Student: The target is an archaeal RNA-binding protein of the YhbY family, or possibly one domain of it. Its sequence is MLPVLRSRAMLLEPAVRIGKNGLTPAVIREIDALLDKRKLVKIKLLKSSMETAEKQQLITAAAKETGALLVQSAGMTFALYREAPGPRPK

The binder is a nanobody, and it starts as QVQLQESGGGLVQPGGSLRLSCAASGSIFDPYTMGWYRQAPGKQREPVAISYSIRRTKYAEPVKGRFTISRDNAQNKVYLQMNSLKPEDTAVYYCWLFQQRTLSQSWGQGTQVTVSS

A model of the two together, with the target as the first chain:
Amino acid sequence: MLPVLRSRAMLLEPAVRIGKNGLTPAVIREIDALLDKRKLVKIKLLKSSMETAEKQQLITAAAKETGALLVQSAGMTFALYREAPGPRPK
Amino acid sequence: QVQLQESGGGLVQPGGSLRLSCAASGSIFDPYTMGWYRQAPGKQREPVAISYSIRRTKYAEPVKGRFTISRDNAQNKVYLQMNSLKPEDTAVYYCWLFQQRTLSQSWGQGTQVTVSS
């Protein structure tokens, strides 16, 4: 599953850009809506300088807050995946 | 590989309250979603409240404002506080868990909630 998702993520254009205000509630809602629609979303971080730890904390928070699987992190982009829970009990 | 155990169901009068609990154990990997479904006699199982993350929840329209879902991630537990209960809430309530890593869902055995005057 992950190798296929990573290959697909490489071909995506960023759908969400995170600026200097960081991971705001509005940004989280935008990512959430796109995950519902597309399942796989690429996000770009626009901050021109960012320490590795700060970047990783933001990416981790974005995945946690949206309940999404982190598929790929490369440079100033990362990709999240979320499958809608199916209505298949049993 | 995931076991879910519900508790807290019972018989209550209209307007009353109940608090359901669910403990999850087994092979659980982040990210995962927990929630509550219910099934009334002769009806399809339906979602009631789903906690996608600590701060992101979704409620079915009939329960908004009356039911509150909460999670204790340290103990892999989920709760459903049910206030202002109505006869229409009578159902078997099921704990449910979904894991993104495996695309798998797990169900509890169900706990009966009966709201009757």
């Amino acid at each position: 599953m992950l190798p296929v998702l990573r290959s697909r993520a490489m071909l995506l254009e960023p759908a969400v850009r995170i600026g200097k205000n960081g991971l705001t509630p509005a940004v989280i809602r935008e990512i959430d809506a796109l995950l519902d629609k597309r399942k796989l979303v690429k996000i770009k971080l626009l901050k021109s300088s960012m320490e590795t730890a700060e970047k990783q904390q933001l990416i981790t928070a974005a995945a946690k807050e949206t309940g999404a699987l982190l598929v790929q992190s490369a440079g100033m982009t990362f990709a999240l995946y979320r499958e809608a829970p199916g209505p298949r009990p049993k | 590989q995931v076991q879910l155990q519900e508790s807290g169901g019972g018989l209550v009068q209209p307007g009353g309250s109940l608090r359901l609990s669910c403990a999850a154990s087994g092979s659980i990997f982040d990210p995962y979603t927990m929630g509550w479904y219910r099934q009334a006699p002769g009806k399809q199982r339906e979602p009631v409240a789903i906690s996608y993350s600590i701060r992101r929840t979704k409620y079915a329209e009939p329960v908004k404002g009356r039911f509150t879902i909460s999670r204790d991630n340290a103990q892999n537990k989920v709760y459903l506080q049910m206030n202002s209960l109505k006869p229409e809430d009578t159902a078997v309530y099921y704990c449910w868990l979904f894991q993104q890593r495996t695309l798998s869902q797990s169900w509890g055995q169900g706990t009966q909630v009966t709201v009757s005057s």

Where does it sit?

Tutor: Against two helices and the strand and loop near the target's C-terminus, reaching target residues such as D32, E65, L69 and R82 through P85. Numbering runs sequentially along each chain, not by an antibody scheme. Every structure and effect here comes from computer prediction, not measurement. Each design is compared with the parent sequence, the best so far, and only improvements carry forward.

Student: Binder Q105, in CDR3, grazes target G86. True or false: Q105→N would boost affinity.

Tutor: True, predicted affinity goes up, and N105 joins the parent sequence. The shorter amide brushes target P87 instead, too lightly to explain the gain.

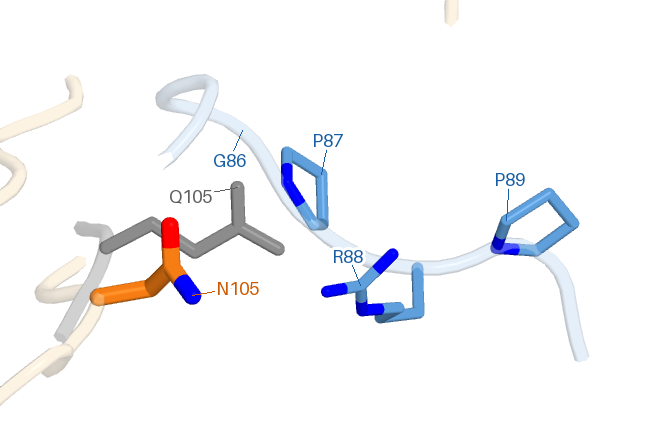
Q105→N near target G86 and P87, with the old side chain gray, the new one orange and target residues blue. Throughout, dashed lines are the polar contacts of just the one model drawn; only those that persist from model to model count as bonds in the text.

Student: Binder P31, in CDR1, rests on target G67, A68 and L69, while S53, in CDR2, skims target K64, E65 and G67. Should P31→S/S53→D be avoided?

Tutor: Yes, predicted binding drops sharply, and no reliable pose emerges. Losing proline's packing or putting an acid beside target E65 could each be responsible.

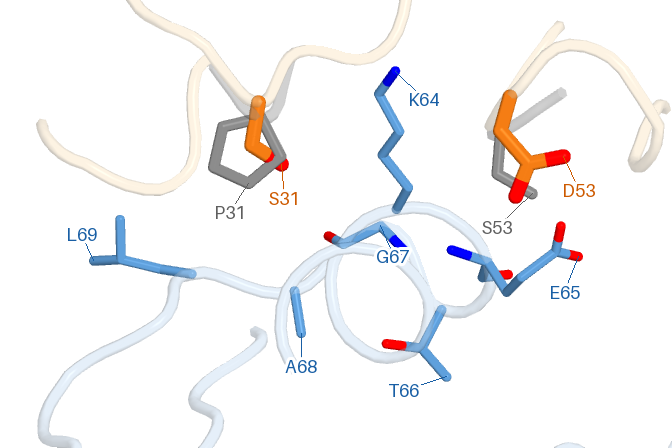
P31→S/S53→D laid onto the earlier pose, by target K64 through L69.

Student: Binder Y52, in CDR2, lies against target P85. How does Y52→F compare with the parent sequence?

Tutor: It probably underperforms badly, with its placement uncertain. Only the hydroxyl is gone, so that group may matter, though no hydrogen bond to the target shows why.

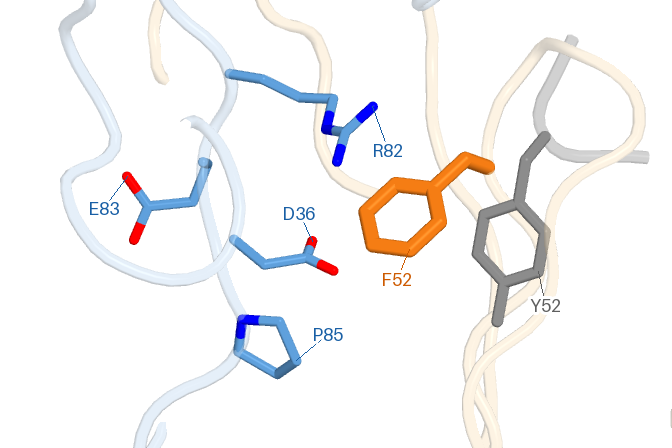
Y52→F with target D36, R82, E83 and P85.

Student: Binder T33, in CDR1, just reaches target P85. True or false: T33→K would strengthen binding.

Tutor: False; predicted affinity plunges, and the model cannot settle on a pose. A long, charged lysine may not fit beside that proline.

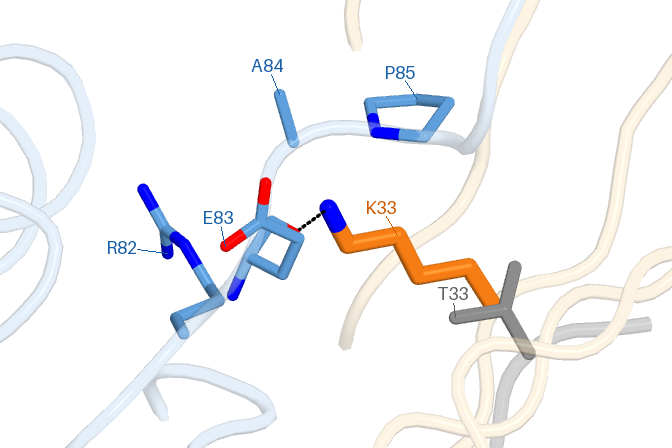
T33→K beside target R82 through P85.

Student: Binder F98, in CDR3, leans on target E83 and P85. Is F98→G one to avoid?

Tutor: Yes, modelled binding is far weaker, with no dependable pose. Glycine leaves no side chain to meet this target loop, which likely costs an anchor.

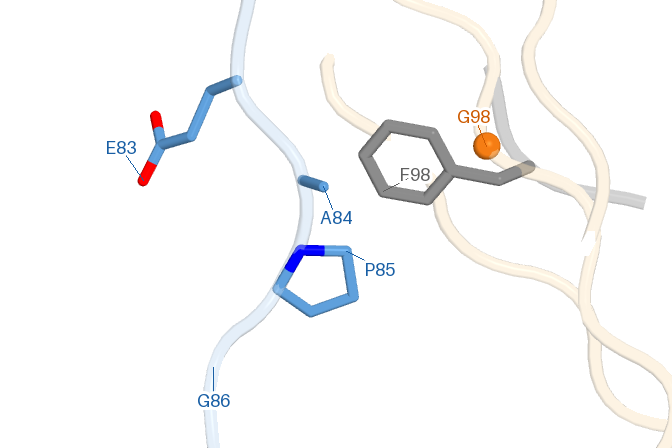
F98→G beside target E83 through G86.

Student: Binder N105 brushes target P87. Evaluate N105→E.

Tutor: It probably falls far below the parent sequence, and its docking is unclear. A longer, charged side chain may be unwelcome here, but that faint contact explains little.

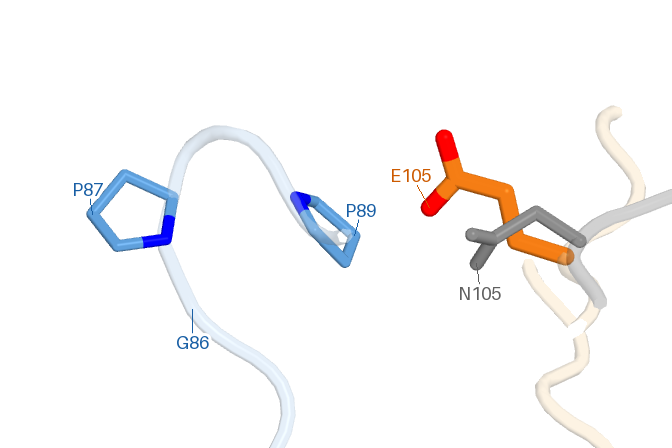
N105→E near target G86, P87 and P89.

Student: Back to binder Y52, on target P85. True or false: Y52→W would raise affinity.

Tutor: False; predicted affinity goes down, and the pose is unreliable. Tryptophan stays aromatic but is bulkier and lacks the hydroxyl, so a ring alone seems insufficient.

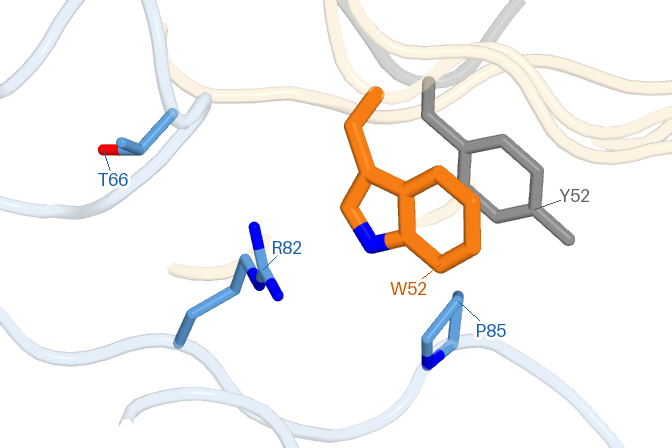
Y52→W with target T66, R82 and P85.

Student: Binder L103, in CDR3, presses on target M1 and E83. Should L103→G be avoided?

Tutor: No, it boosts predicted binding, and the parent sequence takes G103. Glycine only grazes target M1, but binder P47, in the framework, now meets target P87, and binder R56 meets target T66. Shedding bulk may let the nanobody seat better.

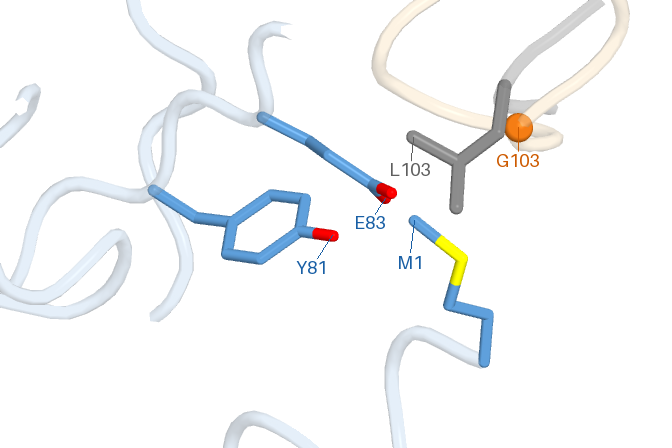
L103→G near target M1, Y81 and E83.

Student: Binder Y52 now sits against target R82 and A84. How does Y52→R fare?

Tutor: Probably far worse than the parent sequence, with no trustworthy pose. Arginine gives up the ring and may be repelled by target R82.

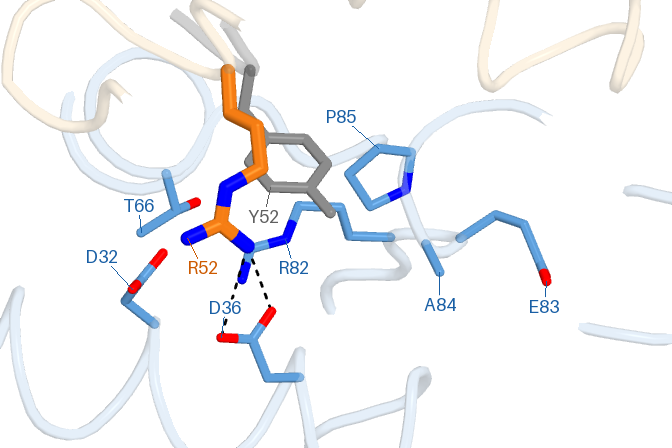
Y52→R with target D32, D36 and R82 through P85.

Student: With Y52 on target R82 and A84, true or false: Y52→F would boost affinity in this parent sequence.

Tutor: False; predicted affinity again falls steeply, and the pose is unresolved. The same result in two backgrounds strengthens the case for the hydroxyl.

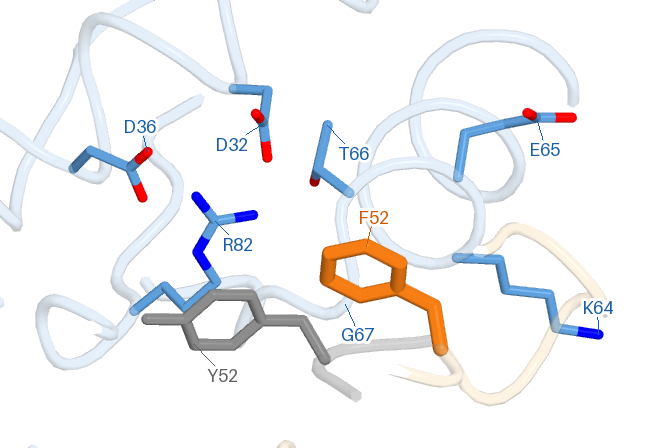
Y52→F with target D32, D36, T66 and R82.

Student: Binder R55, in CDR2, forms a salt bridge with target E65. Should we steer clear of R55→P?

Tutor: Yes, predicted binding drops. Proline makes no lasting target contact. Binder S53 loses its hydrogen bond to target E65's backbone, and binder R56 replaces K58 in pairing with target D32. Binder I54 takes over from R56 against target T66. Proline probably reshapes the loop as well as removing a charge.

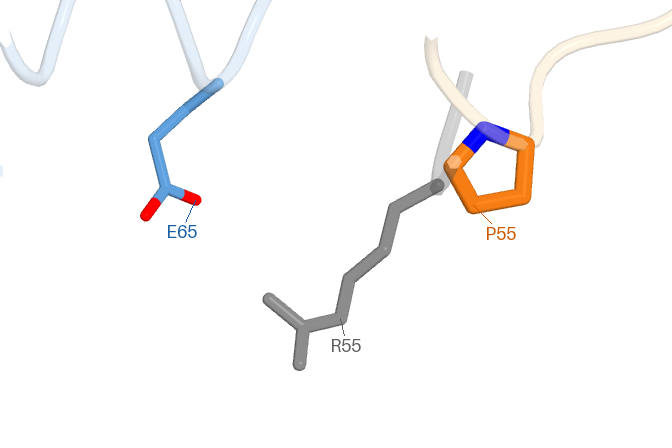
R55→P beside target E65.

Student: Binder P31 rests on target G67, A68 and L69. Evaluate P31→G.

Tutor: It probably trails the parent sequence by a wide margin, and no convincing pose appears. Glycine sacrifices both the ring's nonpolar surface and its backbone stiffness, and either could matter.

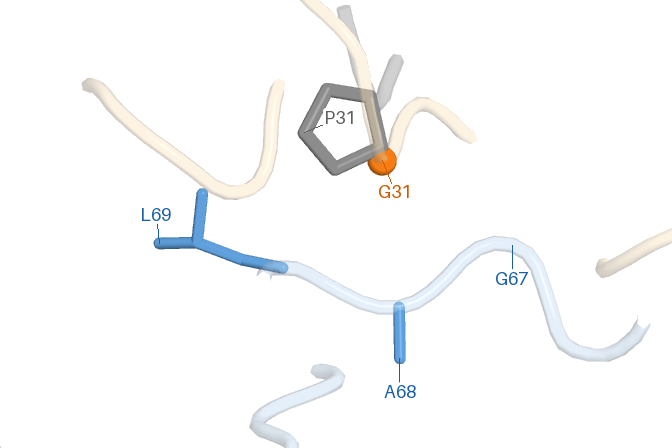
P31→G beside target G67, A68 and L69.

Student: Binder S53 hydrogen-bonds to target E65's backbone. True or false: S53→G would improve affinity.

Tutor: False; computed affinity is much lower. Glycine merely skims target K64 through G67. Binder R56 leaves target T66 and pairs with target D32, while binder I54 meets target K64. Those new contacts apparently cannot replace serine's hydrogen bond, which may hold CDR2 in position.

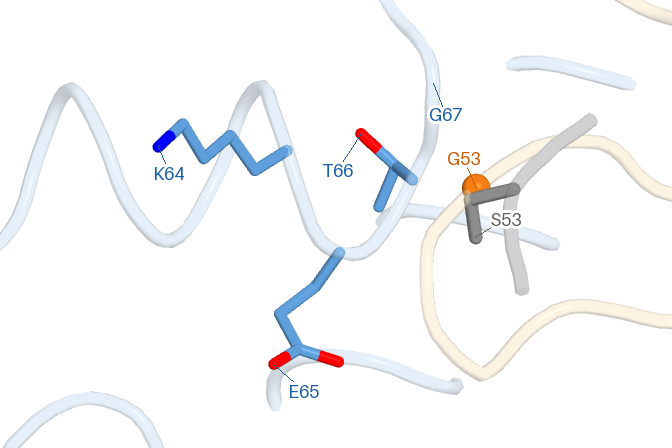
S53→G beside target K64 through G67.

Student: Binder F98 leans on target E83 and P85, while S104, also in CDR3, has no stable target contact. Should F98→R/S104→E be avoided?

Tutor: No, predicted binding rises greatly, and both changes enter the parent sequence. R98 lies along target E83, forms a salt bridge with it, and hydrogen-bonds to its backbone and to target Y81. Binder Y37 gains packing on target P85, and binder W96 on target A84. E104 still has no regular partner. Arginine's reach and charge look well suited here, but this design cannot separate the two changes.

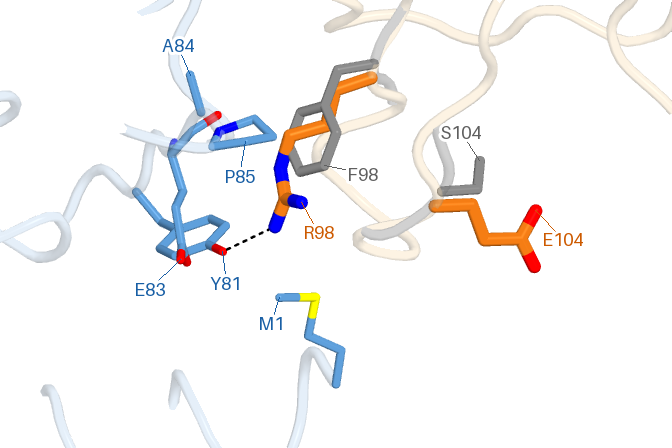
F98→R/S104→E near target M1, Y81 and E83 through P85.

Student: Binder R98 holds target Y81 and E83. How does R98→Q compare?

Tutor: It probably does far worse. Glutamine hardly reaches target M1 and Y81, and the pose shifts. Binder Q100 picks up target G67 and A68, but binder P31 leaves target A68 and L69, and binder Y37 loses its hydrogen bond to target P85's backbone. E104 is still present, so the parent sequence seems to depend on arginine's length and charge.

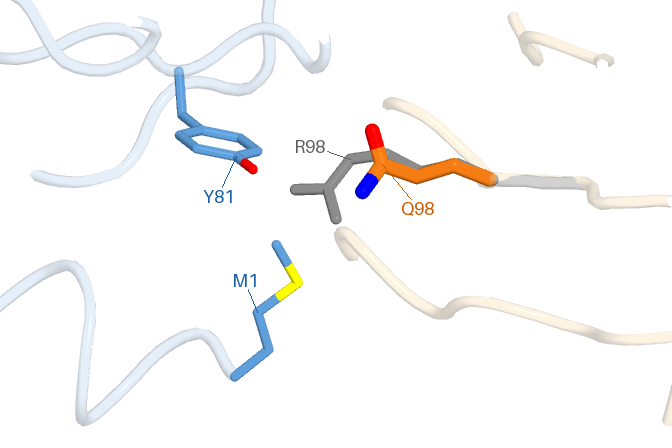
R98→Q near target M1 and Y81, with the old binder laid onto the new pose.

Student: Binder Y52 still sits against target R82 and A84. True or false: Y52→G would boost affinity.

Tutor: False; predicted affinity drops heavily, leaving the pose in doubt. Removing the side chain probably leaves a gap, and no substitute tried matches tyrosine's ring and hydroxyl together.

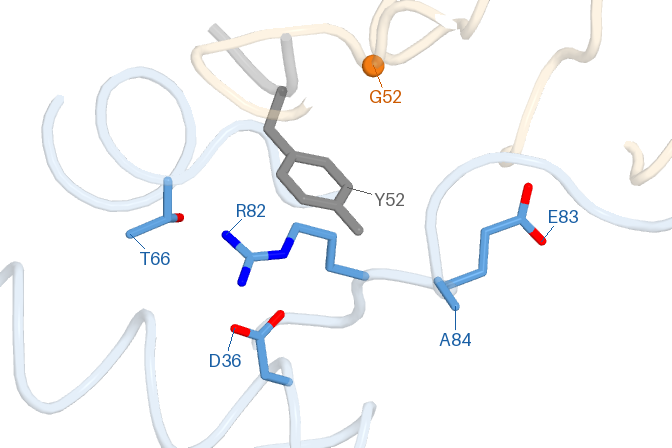
Y52→G with target D36, T66 and R82 through A84.

Student: Binder Q100, in CDR3, lies on target R82 and hydrogen-bonds to target E83's backbone. Should Q100→W be avoided?

Tutor: Yes, expected binding is much weaker, without a credible pose. A bulky indole probably cannot reproduce the slim amide's backbone bond and may crowd the site.

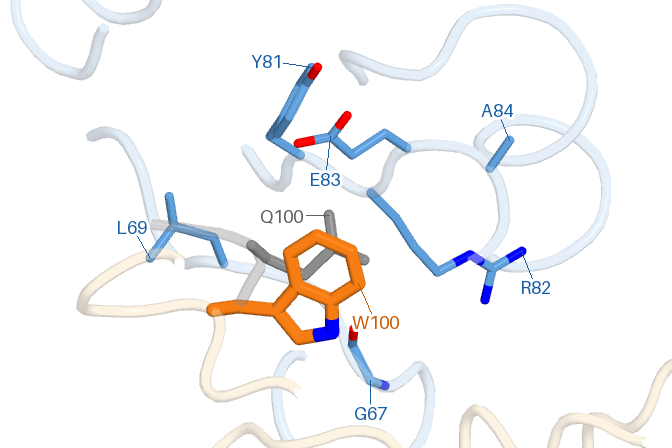
Q100→W with target L69, Y81, R82 and E83.

Student: Binder P31 now touches target A68 and L69. Evaluate P31→V.

Tutor: It probably underperforms by a lot. Valine keeps target L69 but loses A68, although binder Q44 gains contact with target R88. Being nonpolar seems insufficient; as with glycine, the missing feature may be proline's rigid ring.

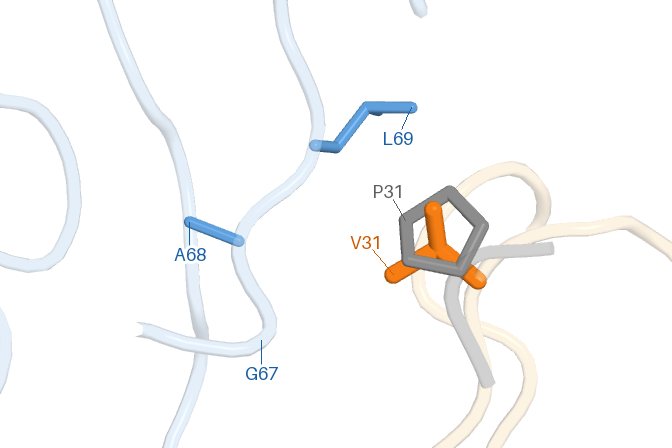
P31→V beside target G67, A68 and L69.

Student: In the binder's CDR2, I50 grazes target A84 and R56 rests on target D32. True or false: I50→L/R56→K would raise affinity.

Tutor: False; predicted affinity falls a long way. L50 still grazes target A84, and K56 even adds a salt bridge with target D32, but binder P47 loses target P87. The contacts explain little of so large a drop, and neither change can be singled out.

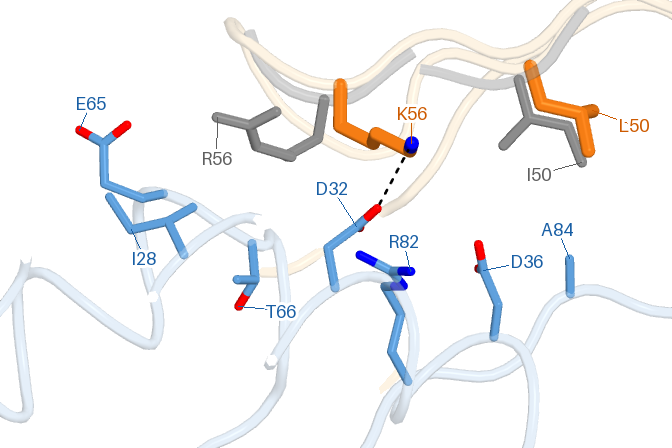
I50→L/R56→K near target D32, D36, R82 and A84.

Student: Which design comes out best overall?

Tutor: The one carrying F98→R/L103→G/S104→E/Q105→N, which has a confidently modelled interface and is predicted to bind far better than the start. Its sequence is QVQLQESGGGLVQPGGSLRLSCAASGSIFDPYTMGWYRQAPGKQREPVAISYSIRRTKYAEPVKGRFTISRDNAQNKVYLQMNSLKPEDTAVYYCWLRQQRTGENSWGQGTQVTVSS

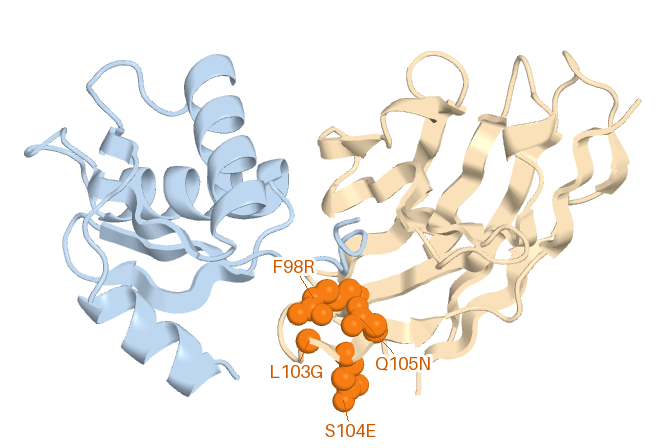
The final complex, target pale blue and binder pale orange, with side chains that differ from the start as orange spheres.

Student: So what does this target want from a binder?

Tutor: The predictions favor a close grip on target Y81 through P87. That means a long, positive side chain at binder position 98 for target Y81 and E83, a slim amide at 100 for E83's backbone, and tyrosine itself at 52 against target R82 and A84. Binder Y37, W96 and P47 pack along target A84, P85 and P87, though they are never varied here.

Elsewhere they favor binder P31 on target A68 and L69, S53's small hydroxyl at target E65's backbone, and arginine over proline at 55. Binder R56 and K58 face the target's acidic D32 and D36. In CDR3, glycine is preferred to leucine at 103 and a short, neutral amide suits 105, while E104's contribution is unknown.

They disfavor glycine at binder positions 31, 52, 53 and 98, lysine at 33, tryptophan at 100 and glutamate at 105. Even conservative swaps such as Y52→F can be costly in the model, and an added salt bridge does not guarantee a better design.